# Mutating a minibinder against an Asgard ACT domain protein

The binder covers an exposed β-strand, an adjoining hydrophobic helical face and a polar turn on an ACT domain-containing protein from the Asgard archaea. All structures and outcomes described here are model predictions, plausible but not tested by experiment.

Target sequence: MHRRREAISVAGLTKGMIADVKKQQQIRLPDELFNNPNLEGMKAAMVIYFENSGEIRLIPMMRDGGARVRLEVEKVNPALMQTMTRLFKQHDLKVLFTTGFCYEQNRCIYEVYFAADSLEKKEKDIRDTISEIPGLYNSEFEILTIGAEW

Starting binder: MYEYKNYKLYDDDGDLLAEVELMVGDKPPPVSYHYADDNIFPFYSAEKNEIIVYTEDAKYTYKVE

Modelled complex:
């Protein structure tokens, strides 16, 4: 879908804040975020913590569930990409964030965070489909429950 | 120290293929962050210092420097 909501010619379309998290270890989202039409229908936010940098990202979710998949493969191959593309389309998974990284000879990591409605009904087929990918050293599929902590 | 570099990657027709954000640091290998459509698979190759973007029918390689 087109991204016509973004004004690409205008620099500095940001707002910032400094949150005091010492008392409650919580961040209150400002009310004006929820007046932004780009966030209409937001049901939750996916929180991704990057342990090596300390960065925290919040990605709006318009679906009632989310998940993380991490694949460790010998090499990126067409079967991996074809399987993941089919999986996303077949189950109407909304990709929110991906990471692809190849370190050391013949070793790559693919991670994807996605949102979906009724994810519990799709879980078995997703796991079975991932298990068919050739060349996997490891796979992780983690359902992220709204309100659950690490 | 870590910093972010943003790369807009174009296919052979000049259309935007992917937008990739790399987080690079002084000591550990860079950690890559990707944002792409669900049929586009960007990877960062630390050994070659390249961004490799896979699609259903093509592979595009972009030098980071």
């Amino acid at each position: 879908m087109h991204r016509r909501r973004e004004a690409i010619s205008v620099a500095g379309l940001t707002k910032g804040m400094i949150a005091d998290v010492k008392k409650q270890q919580q961040i209150r989202l400002p009310d004006e975020l929820f007046n932004n039409p780009n966030l209409e229908g937001m049901k939750a936010a996916m929180v991704i913590y990057f342990e090596n940098s300390g960065e925290i990202r919040l990605i709006p979710m318009m679906r009632d569930g989310g998940a993380r998949v991490r694949l460790e493969v010998e090499k990126v191959n067409p079967a991996l990409m074809q399987t993941m593309t089919r999986l996303f389309k077949q189950h109407d998974l909304k990709v929110l964030f991906t990471t692809g990284f190849c370190y050391e000879q013949n070793r790559c990591i693919y991670e994807v965070y996605f949102a979906a409605d009724s994810l519990e009904k799709k879980e078995k087929d997703i796991r079975d489909t991932i298990s068919e990918i050739p060349g996997l050293y490891n796979s992780e599929f983690e359902i992220l429950t709204i309100g659950a902590e690490w | 120290m870590y910093e972010y570099k943003n790369y807009k990657l174009y296919d052979d027709d000049g259309d935007l293929l992917a937008e990739v954000e790399l987080m690079v640091g002084d000591k550990p290998p860079p950690v890559s962050y990707h944002y792409a459509d669900d049929n586009i698979f960007p990877f960062y190759s630390a050994e070659k210092n390249e961004i490799i973007v896979y699609t259903e029918d093509a592979k595009y390689t972009y030098k980071v420097e």

The target's strand runs from Val95 to Glu104, offering backbone hydrogen bonds. Beside it, Val76, Met81, Met84, Phe88 and Tyr110 form a nonpolar patch, while Asn52 and Ser53 lie in the turn. Each candidate is built from, and compared with, the incumbent, the best design so far. Mutations are always in the binder, and the residues they contact are the target's.

## 1. Pro29Met + Asp38Ala + Phe43Val + Tyr54Arg

Loop residues Pro29 and Asp38 touch Phe101 and Phe88/Val95, respectively. On the binder's strands, Phe43 lies against Val76, Gly100, Cys102, Cys108 and Tyr110, and Tyr54 against Val76 and Met81. The candidate ranks far lower, with no reliable docking. Shrinking one aromatic and putting charge on the nonpolar patch are both plausible causes.

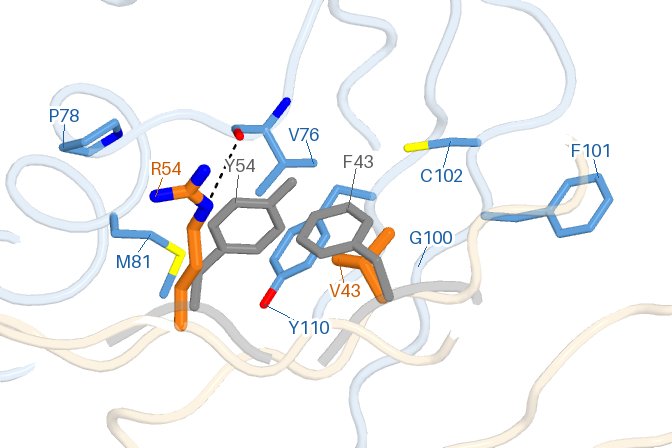
Phe43Val and Tyr54Arg near Val76, Met81 and Tyr110, with old side chains gray, new ones orange and target residues blue. Here and below, any dashes link polar atoms that lie close in one sampled model; the text counts only contacts that most of the models share.

## 2. Tyr4Trp + Asp38Trp

Tyr4, in a loop, hydrogen-bonds to Glu55; Asp38 rests on Phe88 and Val95. The pair is predicted to be neutral. Trp4 keeps the hydrogen bond and Trp38 settles against Thr85 and Phe88, so both sites apparently have room for bulk.

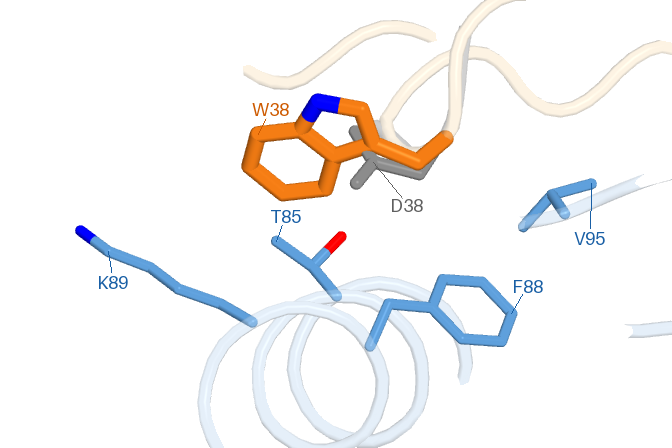
Asp38Trp beside Thr85, Phe88, Lys89 and Val95.

## 3. Tyr2Leu + Tyr4Phe + Phe41Tyr + Pro42Arg

Tyr2 and Tyr4 hydrogen-bond to the Asn52 backbone and Glu55, respectively. Strand residue Phe41 contacts Met81, Met84 and Tyr110, while Pro42 grazes Gly100. By the model, this candidate is much less likely to bind, and its placement is uncertain. Burying a hydroxyl at 41 could be costly, as could reshaping the strand at 42.

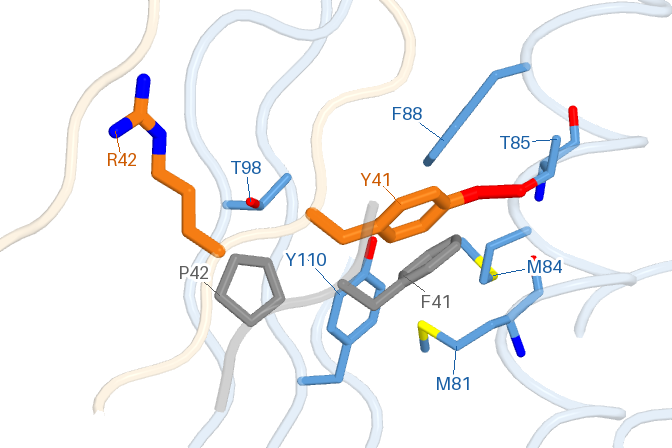
Phe41Tyr and Pro42Arg near Met81, Met84, Thr98 and Tyr110.

## 4. Tyr35His + Asp38Ser

In the loop, Tyr35 brushes Leu96 and Asp38 meets Phe88 and Val95. The ranking hardly moves. His35 finds no lasting partner, but Ser38 keeps aspartate's contacts, which suggests they need no charge.

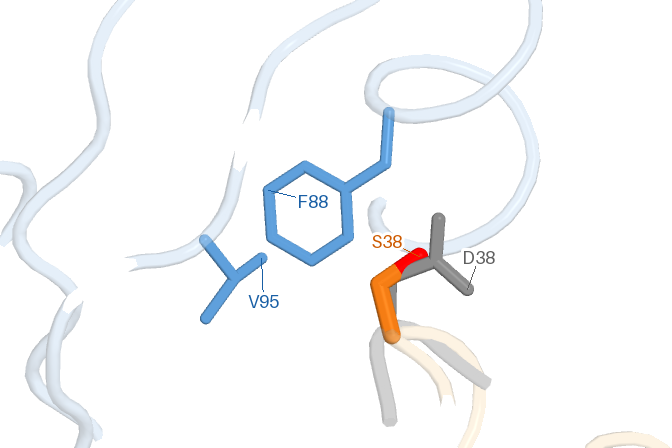
Asp38Ser beside Phe88 and Val95.

## 5. Pro30Lys + Asp38Glu

Loop residue Pro30 only skims Phe101, and Asp38 again starts on Phe88 and Val95. No appreciable change is predicted. The binder shifts, with Glu38 retaining both partners and Lys30 lightly touching Asn52 and Thr99. Position 38 looks permissive.

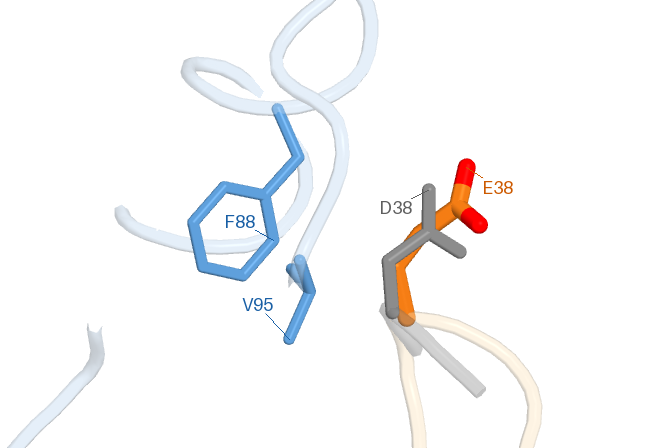
Asp38Glu with Phe88 and Val95.

## 6. Met23Arg + His34Leu

Met23 touches Ser53 from a loop. His34 pairs its backbone with Thr98, lies along Thr98 to Gly100 and hydrogen-bonds to the Gly100 backbone. The candidate ranks level with the incumbent. In a shifted pose Leu34 loses steady contact, while Arg23 reaches Phe50 and forms a salt bridge with Glu55. Gain and loss may cancel.

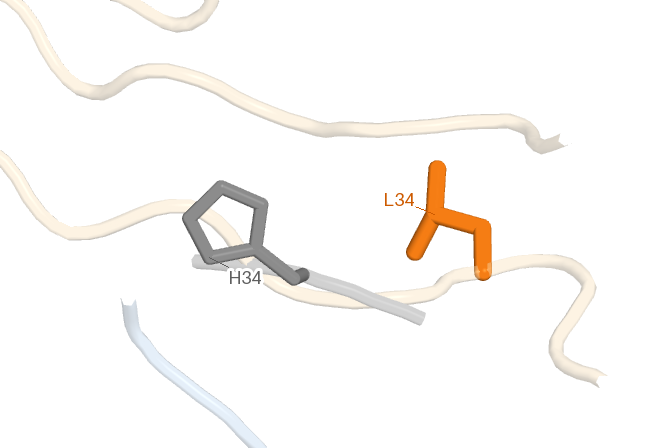
His34Leu, with the old binder overlaid on the new pose and no target residue near enough to draw.

## 7. Phe43Leu + Glu56Phe

Phe43 spans the surface from Val76 to Tyr110, whereas loop residue Glu56 scarcely reaches Thr85. These mutations are expected to hurt badly, and no dependable complex emerges. Leucine, like valine earlier, may be too small to replace the ring, although Phe56 could also contribute.

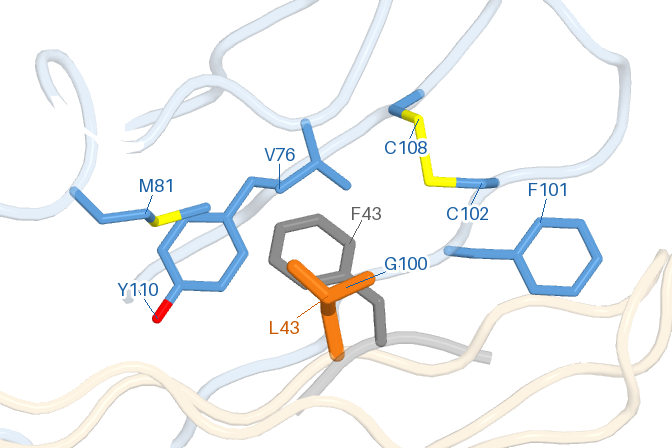
Phe43Leu amid Val76, Gly100, Cys102, Cys108 and Tyr110.

## 8. Phe41Leu + Ala46Met

Phe41 sits on Met81, Met84 and Tyr110. Ala46, just past the same strand, touches Phe101 and pairs its backbone with Cys102. The result is inferior by the score, and the model cannot place the binder confidently. Leucine may underfill the patch, or methionine may crowd the strand pairing.

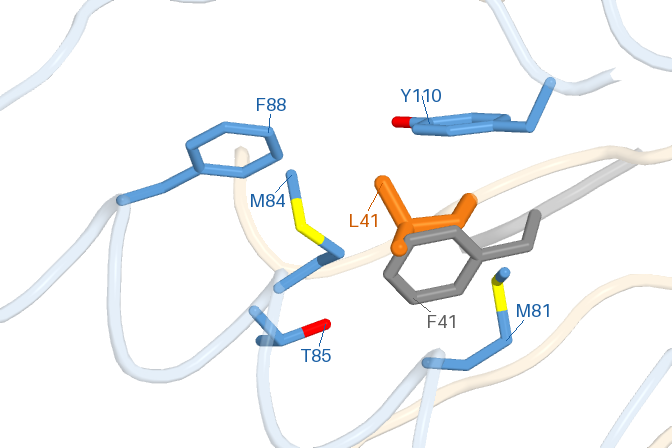
Phe41Leu facing Met81, Met84, Phe88 and Tyr110.

## 9. Pro30Gly + Tyr44Glu

Pro30 lightly contacts Phe101. Tyr44 packs against that ring and makes backbone hydrogen bonds with Gly100 and Cys102. The combination is predicted to be deleterious, leaving the binding mode unresolved. Glutamate is a poor partner for an aromatic ring, and glycine may loosen the loop.

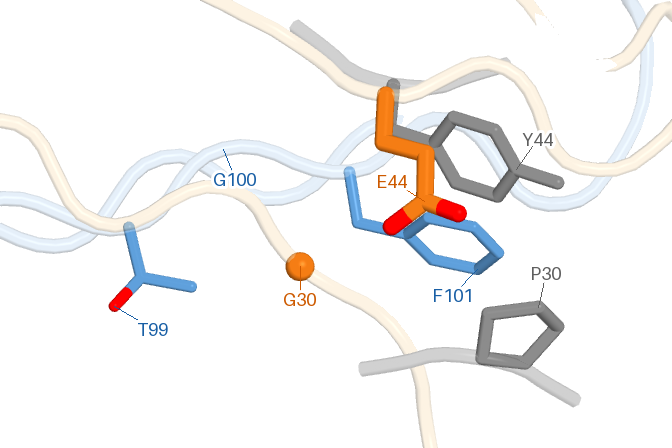
Tyr44Glu and Pro30Gly near Thr99, Gly100 and Phe101.

## 10. Tyr4Asn + Tyr54Phe

Tyr4 bonds to Glu55, and Tyr54 covers Val76 and Met81. The score is essentially unchanged. Asn4 merely grazes Arg57, Phe54 keeps tyrosine's contacts, and binder Phe41 now reaches Phe88. Neither hydroxyl seems essential.

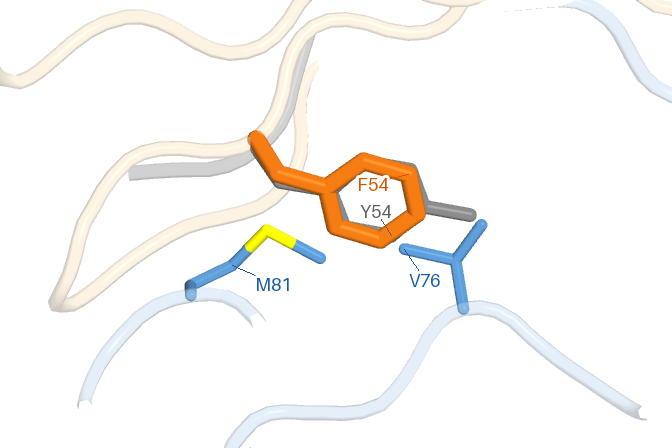
Tyr54Phe against Val76 and Met81.

## 11. Tyr2Phe + Ser45Phe

Tyr2 touches Ser53 and hydrogen-bonds to the Asn52 backbone; strand residue Ser45 has only glancing contact with Cys102. This candidate ranks higher and becomes the incumbent. The binder repositions: Phe45 packs against Cys102 and Glu47 meets Glu104, while Phe2 only brushes Asn52 and His34 loses its pairing with Thr98. Added nonpolar cover on Cys102 may outweigh the lost hydrogen bonds, though neither mutation is tested alone.

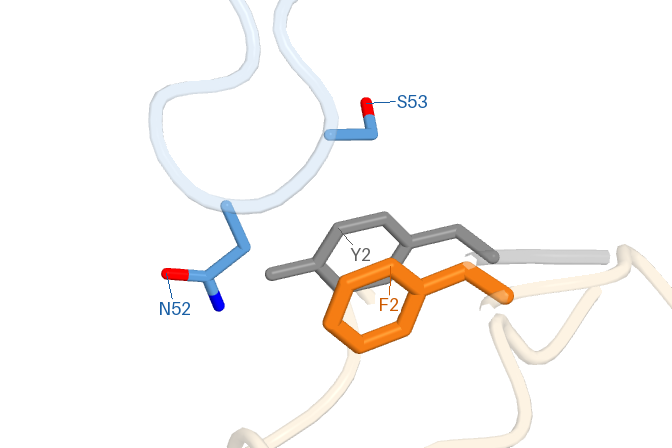
Tyr2Phe near Asn52 and Ser53.

## 12. Ala46Ser + Glu47Ile

Ala46 pairs with the Cys102 backbone, and its loop neighbor Glu47 touches Glu104. The model judges this design less likely to bind. The pose moves, Ser46 adds a hydrogen bond to Cys102, Ile47 lies on Tyr103, and binder Phe43 loses contact with Phe101. The contacts do not clearly explain the decline.

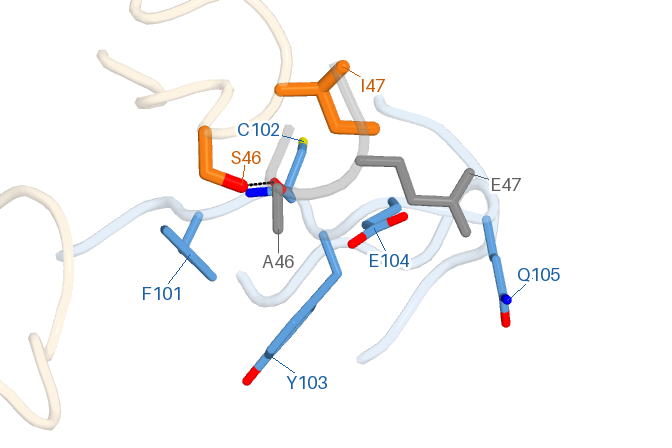
Ala46Ser and Glu47Ile along Phe101 to Gln105.

## 13. Phe45Arg + Tyr54Phe

Phe45 covers Cys102, and Tyr54 lies on Val76 and Met81. Together the mutations are expected to hurt. Both replacements keep those partners. Since Phe54 was tolerated earlier, suspicion falls on Arg45, whose charged, flexible chain may suit the cysteine less than a ring does.

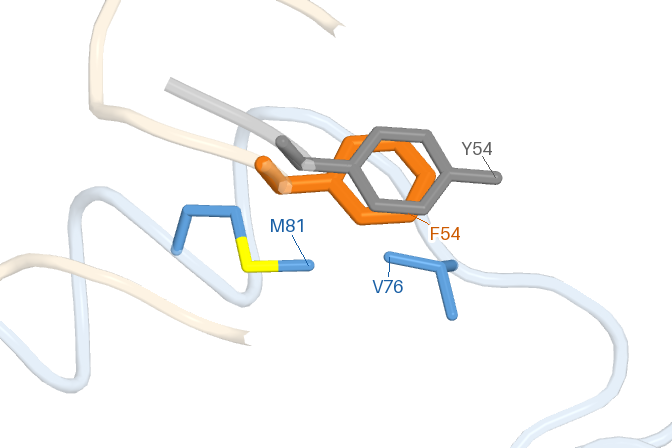
Tyr54Phe beside Val76 and Met81.

## 14. Tyr4Leu + Gly25Asp + Asp26Glu + Tyr33Gln

Tyr4 now hydrogen-bonds to Ser53 and Glu55, loop residues Gly25 and Asp26 have no stable partners, and strand residue Tyr33 rests on Phe97. The set is predicted to be beneficial, and all four are carried forward. Glu26 packs against Phe50 and hydrogen-bonds to Ser53's side chain and backbone, while Gln33 pairs its backbone with Thr98. Leu4 just grazes Arg57, and Asp25 the turn. Glutamate's longer reach and the restored strand pairing may both help.

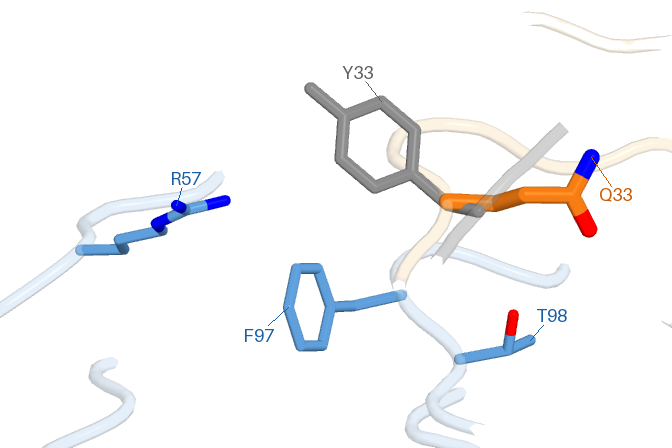
Tyr33Gln near Arg57, Phe97 and Thr98.

## 15. Glu26Asp + Pro30Tyr + Gln33Lys + Phe41Ile

Glu26 holds Phe50 and Ser53, Pro30 touches Thr99, Gln33 pairs with Thr98, and Phe41 contacts Met81, Met84, Phe88 and Tyr110. The candidate is far inferior by the score. In an altered pose Tyr30 reaches Phe50, but Asp26 loses the Ser53 hydrogen bonds, Lys33 touches Thr98 without pairing, and Ile41 lets go of Met84 and Phe88. Any of these losses could matter.

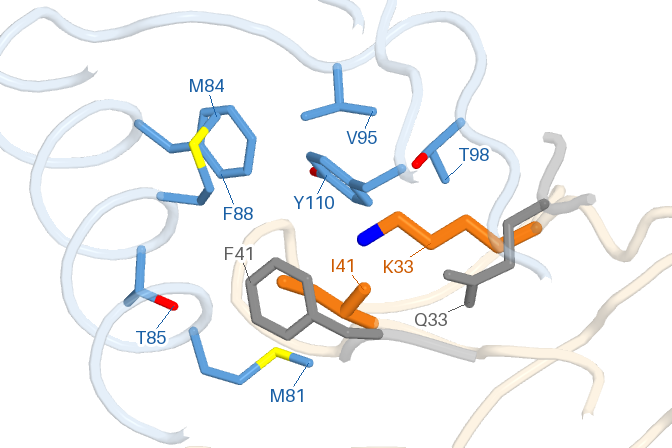
Phe41Ile and Gln33Lys near Met81, Met84, Phe88, Thr98 and Tyr110.

## 16. Asn39Asp + Tyr54Phe

Loop residue Asn39 skims Thr85; Tyr54 still sits on Val76 and Met81. The pair ranks higher and replaces the incumbent. Both residues keep their contacts, while binder Phe2 loses its hold on Ser53 to Glu55, so the contacts offer no clear explanation. Phe54 has now appeared in neutral, poorer and better candidates and cannot take the credit alone.

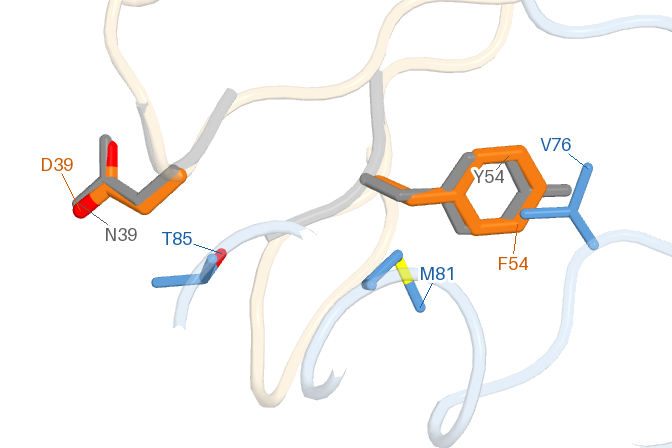
Tyr54Phe and Asn39Asp near Val76, Met81 and Thr85.

## The final design

Candidate 16 is the overall best, ranking far above the start with a confidently predicted interface. It carries Tyr2Phe + Tyr4Leu + Gly25Asp + Asp26Glu + Tyr33Gln + Asn39Asp + Ser45Phe + Tyr54Phe.

Final binder: MFELKNYKLYDDDGDLLAEVELMVDEKPPPVSQHYADDDIFPFYFAEKNEIIVFTEDAKYTYKVE

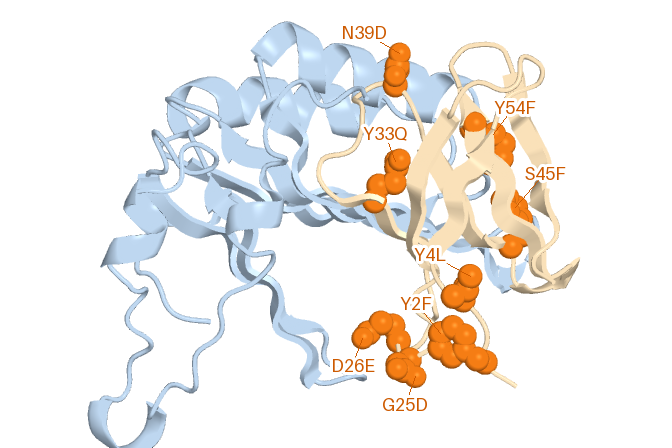
The final complex, target pale blue and binder pale orange, with side chains that differ from the start as orange spheres.

## What this target wants

The predictions favor backbone pairing along the target's exposed strand: binder Tyr35 with Leu96, Gln33 with Thr98, Val31 and Tyr44 with Gly100, and Tyr44 and Ala46 with Cys102. Around this they favor aromatics, with Phe41 on Met81, Met84 and Tyr110, Phe43 between Val76 and Tyr110, Tyr44 on Phe101, Phe45 on Cys102, and phenylalanine or tyrosine at 54 over Val76 and Met81.

At the polar rim, the favored design has Glu26 reaching Ser53 and Glu21 forming a salt bridge with Arg57. Binder positions 4 and 38 accept varied side chains, although Asp38 ends in a salt bridge with Lys89.

The predictions argue against smaller aliphatic residues at binder positions 41 and 43, a hydroxyl at 41, charge at 44, 45 or 54, and replacing Ala46. Every candidate with such a change ranks lower, but each carries other mutations too, so these cautions remain inferences.